A minibinder against an Enterobacterales glycosyltransferase, swap by swap

The starting design is a helical minibinder of 63 residues that lays its first and third helices against a glycosyltransferase from Enterobacterales, possibly a single domain of the enzyme.

Target: MIKIKIILTACRLHPQKGVANSINAIELIRERDDFVLVVVGDGPDLNRLKLLVKDKNLKIKYFLGALKRTELAEVEAESDLFLFLTDRIEGLPLNVLEAASVGLPIILSKQVKLFMSNNITLVNSRDFKTIAKEIQRILELPLESKKRYLPDEYTLQYTGKKYQDLLDSIKTNGEQN

Starting design: MPPGAIPKFFSMLLEFIDAFENGDKEEAERLKKELKKYVEETFGGTQLYDAYMKIIEEFLAEN

Here is the predicted structure of the unmutated complex.
Amino acid sequence: MIKIKIILTACRLHPQKGVANSINAIELIRERDDFVLVVVGDGPDLNRLKLLVKDKNLKIKYFLGALKRTELAEVEAESDLFLFLTDRIEGLPLNVLEAASVGLPIILSKQVKLFMSNNITLVNSRDFKTIAKEIQRILELPLESKKRYLPDEYTLQYTGKKYQDLLDSIKTNGEQN
Amino acid sequence: MPPGAIPKFFSMLLEFIDAFENGDKEEAERLKKELKKYVEETFGGTQLYDAYMKIIEEFLAEN
């Protein structure tokens, strides 16, 4: 039995949030048989995204609807990669912060006003070839590499302080690692 | 839920879909029953149960 890798994206489903960018990048690696794209959220773009998947004949993508934070955290904990490929300038989304706090590797648009973390890869949201290459690189990382991204300081006890430090950094000057 | 439960759901789902699309009706029916039982036992009482059952039912309605 092949272990299925999970690529996750979670946001309100608005066209500007770029779930279509994730779908377009995933299409470039559709020949792989060892992963699924999981979309968490609801919103006005849902039907268009479902049609896009159907038109591309992508069988590896699943819409879960909106989830409470508890269930989203369970999905994040069992995922291999988080994508947030927004087309607009955004502040720090809570879903990205939650994924970062559990050490989930992240591919993120350069448009997001950012903290920096060792597990975040920045991309142009429309450069699907580069995004697909980074997806494949991350999915092929040795298992040992993937699991050691969450040092003890990213536990629940630490996460509240980390959020506040990140918010303070963005407010003052947005320095990056 | 048990560790690895979500990847296991997708492994079982993809096996069911493969059997269905290959025309192996007896295997597809067996795998569908196992998949639904697994979803009930593992995710019952959560939003994940509703989401995973909806995925299965939407596939069946479209095919």

On the binder's helix 1, the backbone of Ala5 and Ile6 hydrogen-bonds to target Glu78, while Phe10 lies among target Ile4, Ile6, Val36, Val38 and Tyr62. Helix 3 covers the target's Leu64 to Lys68 loop and nearby Glu71. All structures and changes in binding here come from computation, and none has been measured.

Each variant is compared with the parent sequence, the best design up to that point. Swaps are always in the binder.

1. What does E15R/T46N do at the rim, where binder Glu15 grazes target Met1 and binder Thr46 grazes target Glu71? Prediction: the modelled interaction gets much weaker, and no reliable pose emerges. Such light contacts do not explain the drop, and neither swap can be singled out.

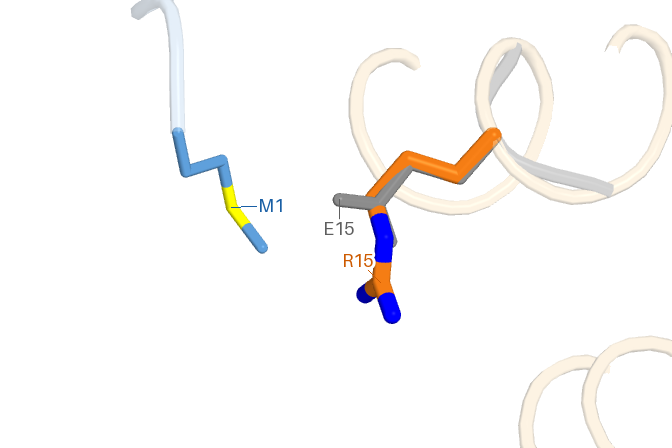
E15R near target Met1, overlaid on the parent's pose, with old side chains gray, new ones orange and target residues blue throughout the close-ups. In every panel, a dashed line is a polar contact in that particular model; the text follows the consensus of the predictions, so the two can differ.

2. How does Q47M/L48F fare? Both original residues touch target Leu67 and Glu71, and Gln47 also hydrogen-bonds to the backbone of target Ala66 and Lys68. Prediction: the variant binds worse. Phe48 reaches further, to target Glu74 and Val75, but methionine cannot reproduce the glutamine's bonds to the loop. Those bonds may be worth more than the added nonpolar contact.

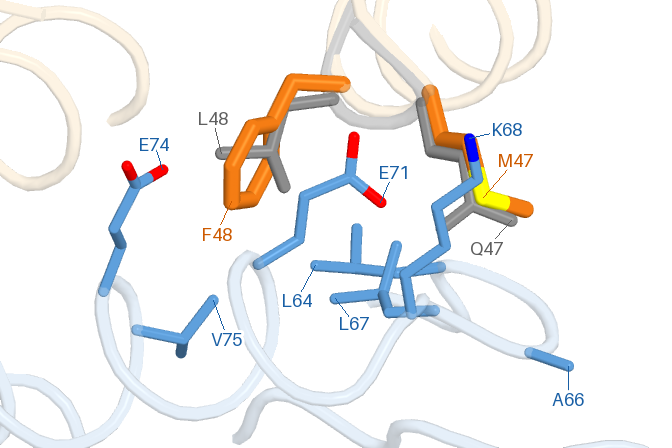
Q47M/L48F beside target Ala66, Leu67, Lys68, Glu71, Glu74 and Val75.

3. What about Q47D/I55R, which puts charges in place of that glutamine and an isoleucine resting on target Tyr62? Prediction: it comes out far behind, with no dependable placement. A short acid near target Glu71 and a charge against the aromatic ring are both plausible costs.

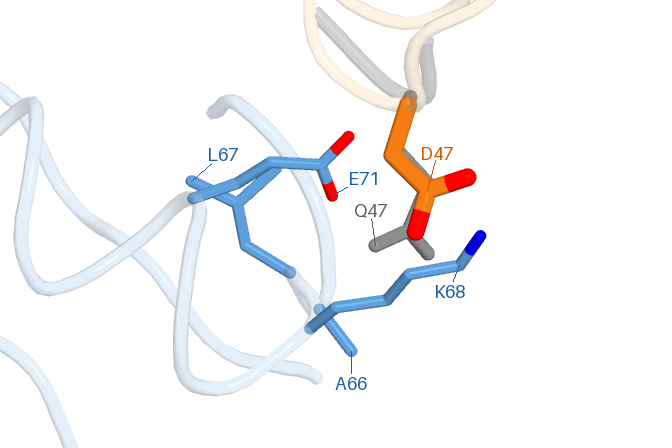
Q47D with target Ala66, Leu67, Lys68 and Glu71.

4. What happens with S11E, where the serine touches target Met1 and hydrogen-bonds to the backbone of target Ile2? Prediction: the modelled interface improves. Glu11 keeps the Met1 contact and now leans on target Ile4 and bonds to its backbone, although binder Phe10 loses touch with Ile4. The longer side chain probably brings a good hydrogen-bond acceptor within reach of that backbone. S11E joins the parent sequence.

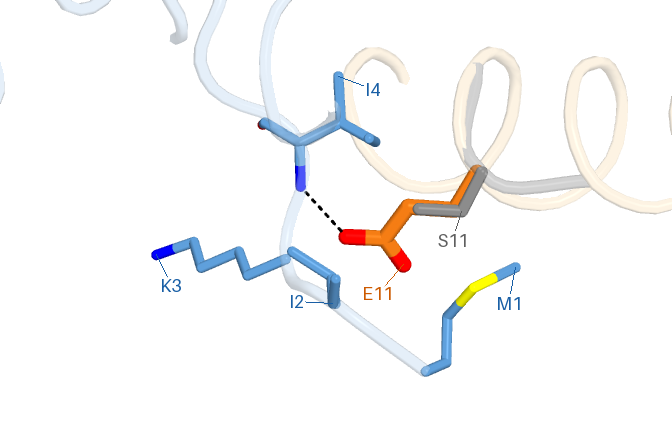
S11E alongside target Met1, Ile2, Lys3 and Ile4.

5. Does L13I matter, exchanging the leucine against target Tyr62 for its isomer? Prediction: it binds much worse. Ile13 still meets Tyr62, but binder Ile6 loses its nonpolar contact with target Glu78, and binder Leu48 parts from target Val75, which it touches in the current parent. Branching close to the backbone may shift how the helix sits.

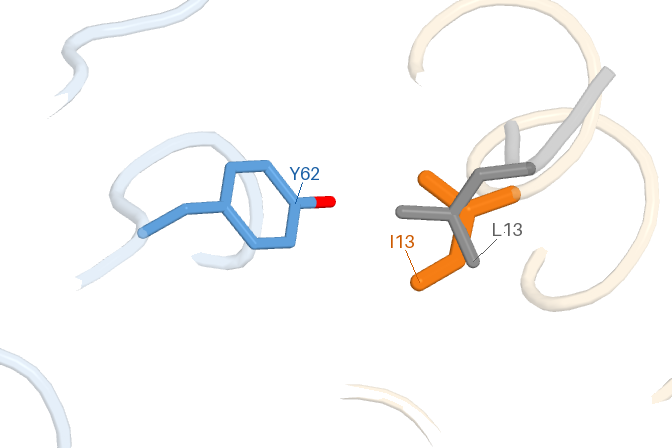
L13I next to target Tyr62.

6. What follows from I6W/E11Y? Binder Ile6 nestles against target Ile6, Val75 and Glu78, and binder Glu11 holds the backbone of target Ile4. Prediction: the modelled interface deteriorates sharply, leaving no convincing pose. Tryptophan may be too large for its niche, and tyrosine may fail to replace the glutamate's bond.

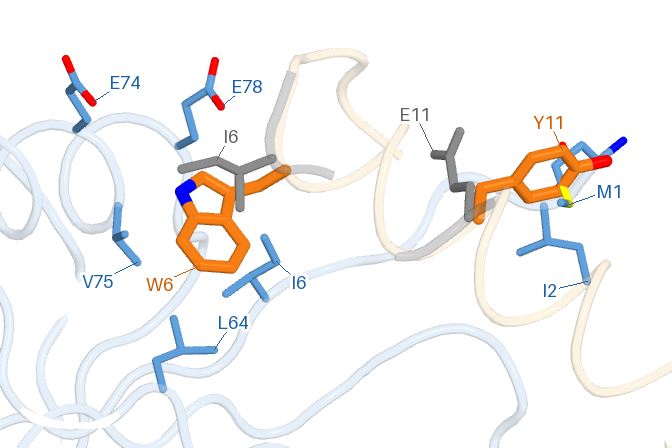
I6W/E11Y overlaid on the parent's pose, near target Met1, Ile2, Ile6, Val75 and Glu78.

7. How about A5G, at an alanine whose backbone hydrogen-bonds to target Glu78? Prediction: the modelled interaction gets far weaker. Gly5 makes the same bond, so the contacts offer no explanation. Glycine's flexibility may loosen the first turn of the helix.

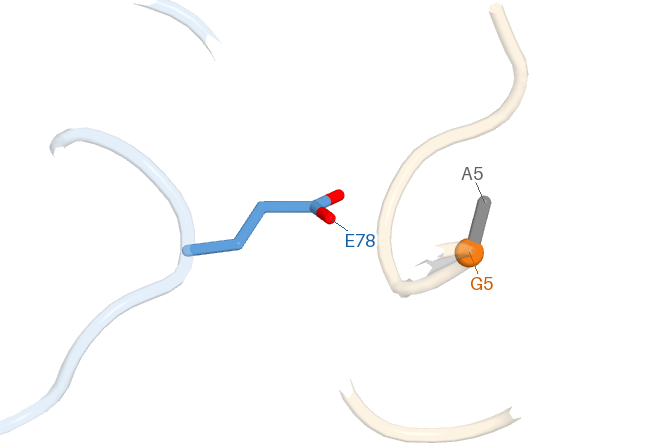
A5G beside target Glu78.

8. What does L13Y/Q47L do to the binder's contact with target Tyr62 and its bonds to target Ala66 and Lys68? Prediction: the variant falls well behind. Tyr13 stays against Tyr62, but Leu47 forms neither bond and no longer touches Lys68. This again suggests a need for glutamine's amide, though the tyrosine may share the blame.

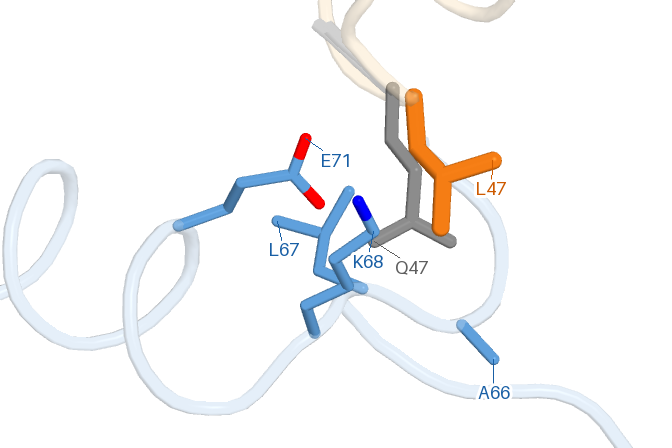
Q47L with target Ala66, Leu67, Lys68 and Glu71.

9. And L13E/L48D, which puts acids where leucines meet target Tyr62 and target Leu67, Glu71 and Val75? Prediction: it binds far worse. Glu13 gains a hydrogen bond to Tyr62, but Asp48 sits close to the negative charges of target Glu71 and Glu74, and binder Gln47 loses its bonds to Lys68 and Glu71. Repulsion probably unsettles this end of helix 3.

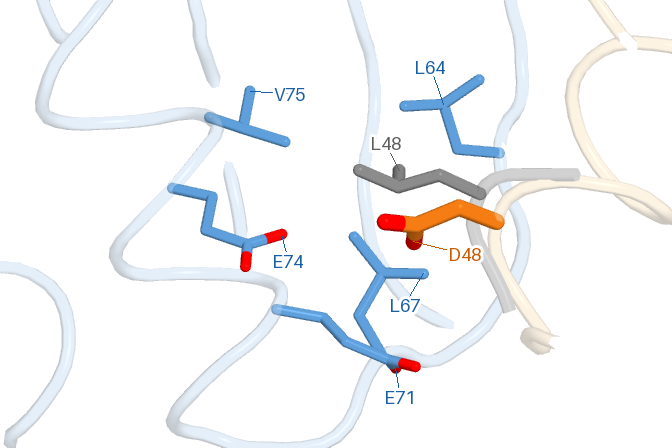
L48D among target Leu67, Glu71, Glu74 and Val75.

10. Where does E11R/L48I lead, replacing the glutamate bonded to target Ile4 and the leucine beside target Leu67? Prediction: the modelled interface deteriorates badly, and the binder's position becomes uncertain. Arginine lacks glutamate's acceptor oxygens, while isoleucine branches differently from leucine; either change could contribute.

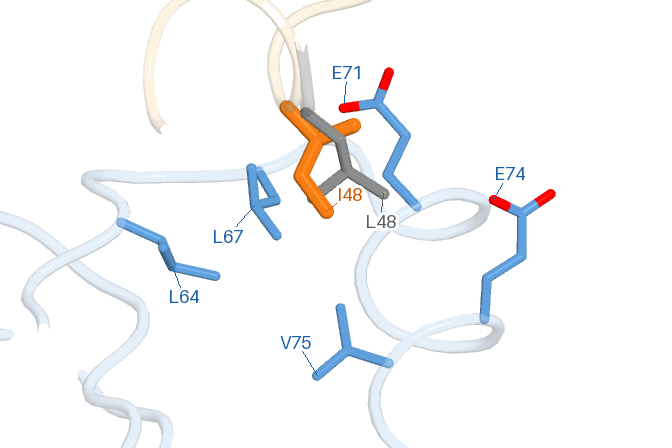
L48I with target Leu64, Leu67, Glu71 and Val75.

11. How does E11V/A51W turn out? Binder Glu11 touches target Met1 and Ile4, and binder Ala51 faces target Leu64. Prediction: it lands far behind, without a trustworthy pose. Valine's side chain cannot hydrogen-bond, and tryptophan may overfill a gap that alanine fits.

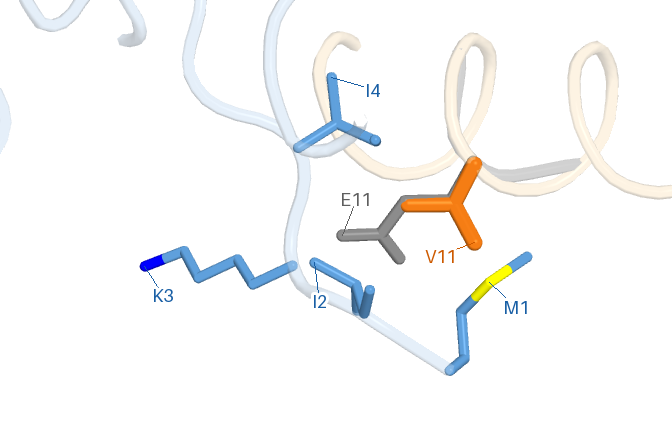
E11V overlaid on the parent's pose, beside target Met1 to Ile4.

12. What does E11L do alone, given the glutamate's contacts with target Met1 and Ile4? Prediction: the modelled interaction gets much weaker. Leu11 still touches Ile4 but gives up both Met1 and the backbone bond. Nonpolar contact by itself seems insufficient here.

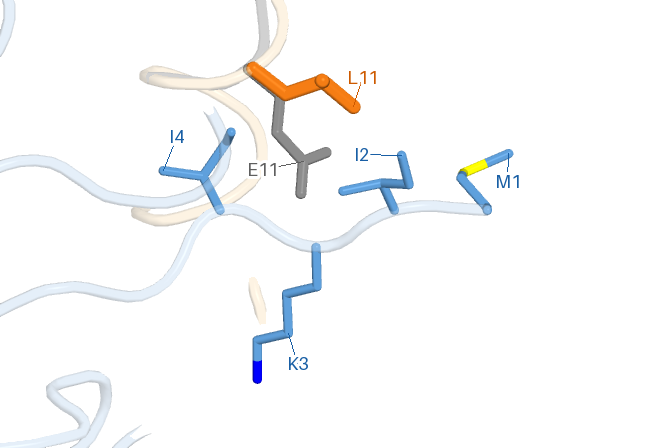
E11L alongside target Met1 to Ile4.

13. And E11R alone, reversing the charge of the residue bonded to target Ile4? Prediction: it binds worse, though the drop is smaller than for leucine. Arg11 retains only the contact with target Met1. Both single swaps remove the Ile4 backbone bond, which supports the idea that it matters.

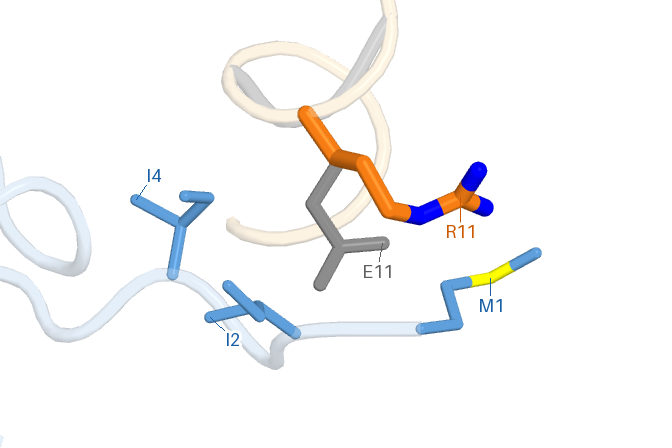
E11R near target Met1, Ile2 and Ile4, with the parent overlaid on the variant's pose.

14. What comes of E58W, at a glutamate that only brushes target Lys50? Prediction: the modelled interface deteriorates greatly, and no pose can be trusted. The faint original contact hardly accounts for this. Perhaps the acid offsets a nearby repulsion between binder Lys54 and target Lys50, or the ring simply lacks room.

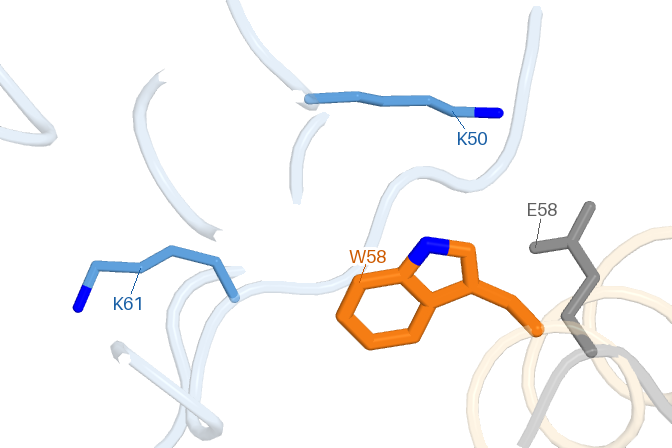
E58W near target Lys50 and Lys61.

15. What about L14W, enlarging a leucine that rests on target Ile4? Prediction: it comes out far behind. Trp14 adds contacts with target Asp33, Phe35, Val36 and Ile60 and hydrogen-bonds to Tyr62. Yet binder Glu11 loses its bond to target Ile4, and binder Glu21 its salt bridge to target Lys59. The ring seems to make room at the expense of these polar links.

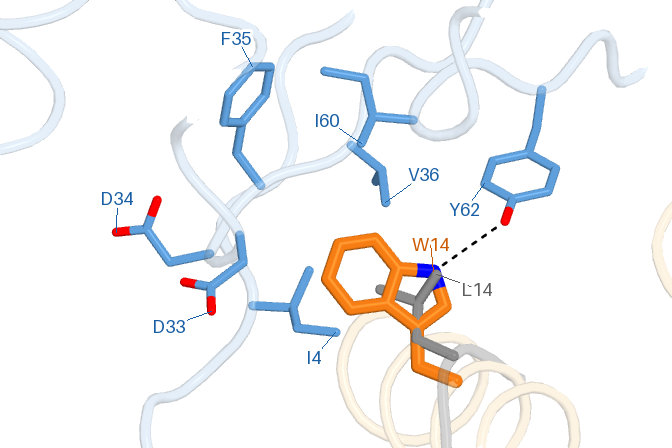
L14W amid target Ile4, Asp33, Phe35, Val36, Ile60 and Tyr62.

16. How does A5K/F10S fare? Binder Ala5 bonds through its backbone to target Glu78, and binder Phe10 covers target Ile6, Val36, Val38 and Tyr62. Prediction: the variant binds much worse and has no well-defined pose. Serine probably leaves that hydrophobic patch unfilled, although the lysine's effect cannot be separated out.

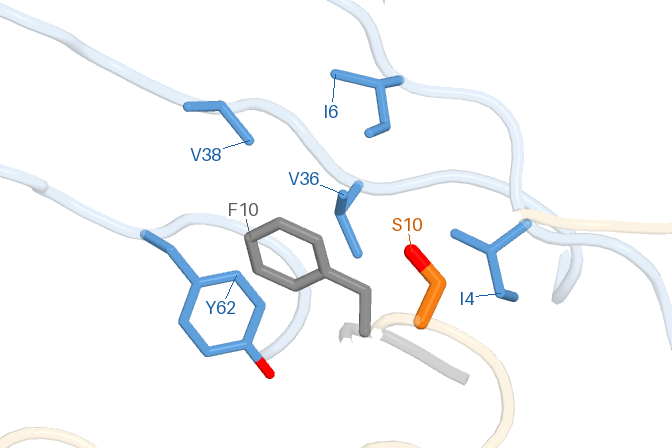
F10S overlaid on the parent's pose, facing target Ile4, Ile6, Val36, Val38 and Tyr62.

17. What does P7T do, where the proline lies against target Ile6 and Glu78? Prediction: the modelled interaction gets stronger. Thr7 hydrogen-bonds to Glu78 through both its hydroxyl and its backbone NH, a group proline lacks. These bonds apparently outweigh the nonpolar contacts lost with target Ile6 and between binder Leu48 and target Val75. The parent sequence now includes P7T.

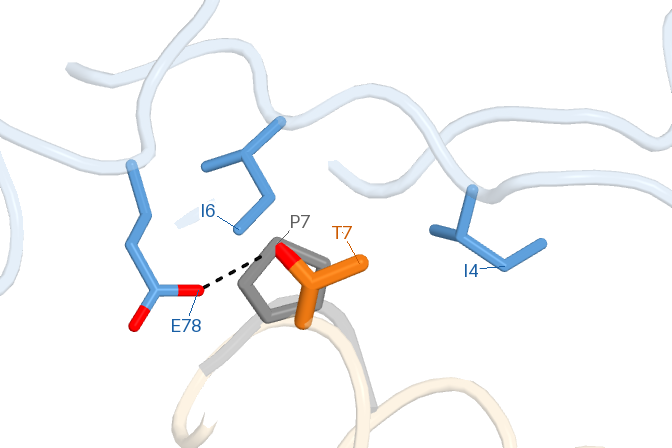
P7T with target Ile4, Ile6 and Glu78.

18. What is the effect of E21D/Y52F, where the glutamate pairs with target Lys59 and the tyrosine touches target Leu64? Prediction: the variant comes out ahead. Asp21 keeps the salt bridge and Phe52 keeps the Leu64 contact, so the contacts do not reveal why. A less flexible acid or a less polar ring could help. Both swaps pass into the parent sequence.

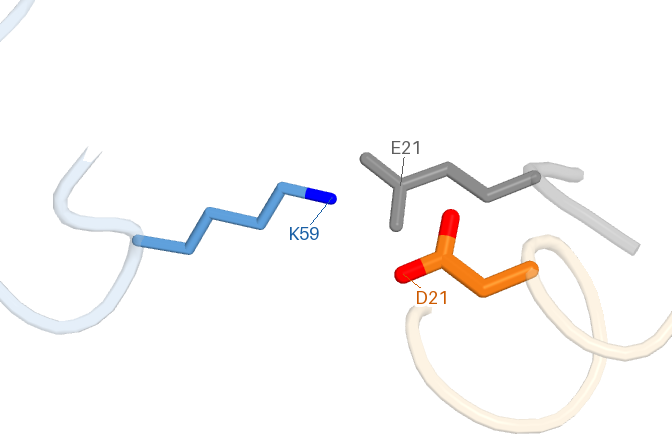
E21D opposite target Lys59.

19. What happens with L13Y/L14F, replacing the leucines against target Tyr62 and Ile4 with aromatics? Prediction: the modelled interface deteriorates. Tyr13 keeps the Tyr62 contact and Phe14 extends to target Val36 and Tyr62, but binder Glu11 loses its bond to the Ile4 backbone. That echoes L14W and hints that bulk at position 14 disturbs the bond, though Tyr13 may also contribute.

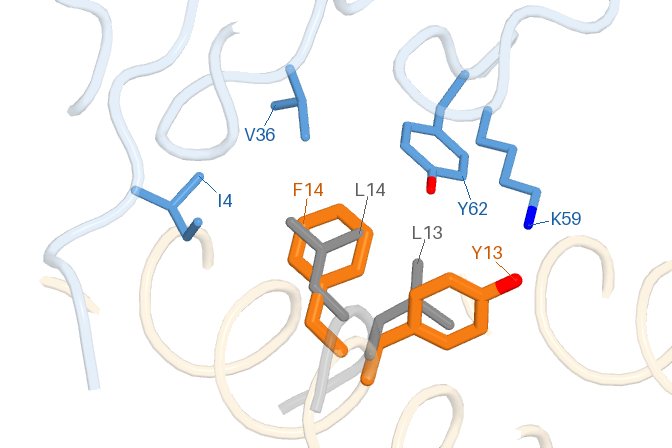
L13Y/L14F with target Ile4, Val36, Lys59 and Tyr62.

The best design overall carries P7T/S11E/E21D/Y52F. It is predicted to bind far better than the start, with a confidently modelled interface.

Final design: MPPGAITKFFEMLLEFIDAFDNGDKEEAERLKKELKKYVEETFGGTQLYDAFMKIIEEFLAEN

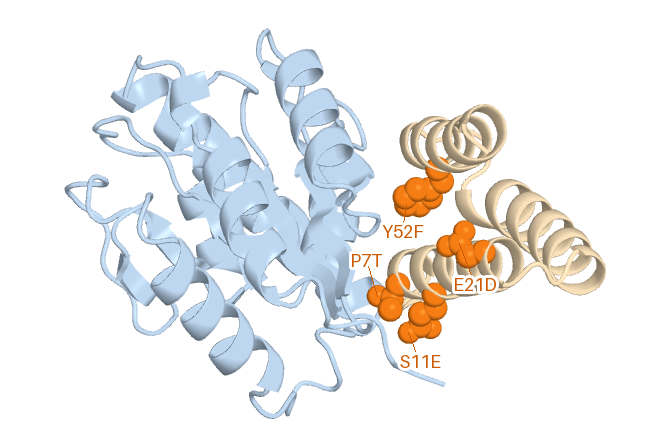
The final complex, with the target pale blue, the binder pale orange and the side chains changed from the start shown as orange spheres.

So what does this target want? The predictions favor well-placed hydrogen bonds around a modestly sized hydrophobic center. Target Glu78 takes bonds from the backbone of binder positions 5 to 7 and from a threonine at 7. Glutamate at binder position 11 engages the backbone of target Ile4, and glutamine at 47 appears to suit that of Ala66 and Lys68. Acids at binder positions 21 and 58 pair with target Lys59 and Lys50 in the final model.

Between these links, the favored binder keeps Phe10 over target Val36, Val38 and Tyr62, with Leu13 and Ile55 also against Tyr62 and Leu14 against Ile4. Binder Ile6 meets target Val75, Leu48 meets Leu67, and Ala51 and Phe52 meet Leu64.

The predictions argue against glycine at binder position 5, leucine or arginine at 11, isoleucine at 13, and tryptophan at 14 or 58. Less certainly, since the evidence comes from paired swaps, they discourage replacing binder Phe10 or Gln47, enlarging Ile6 or Ala51, and placing an acid near target Glu71 and Glu74. Here, extra contact from a bigger side chain tends not to pay when it costs an existing hydrogen bond.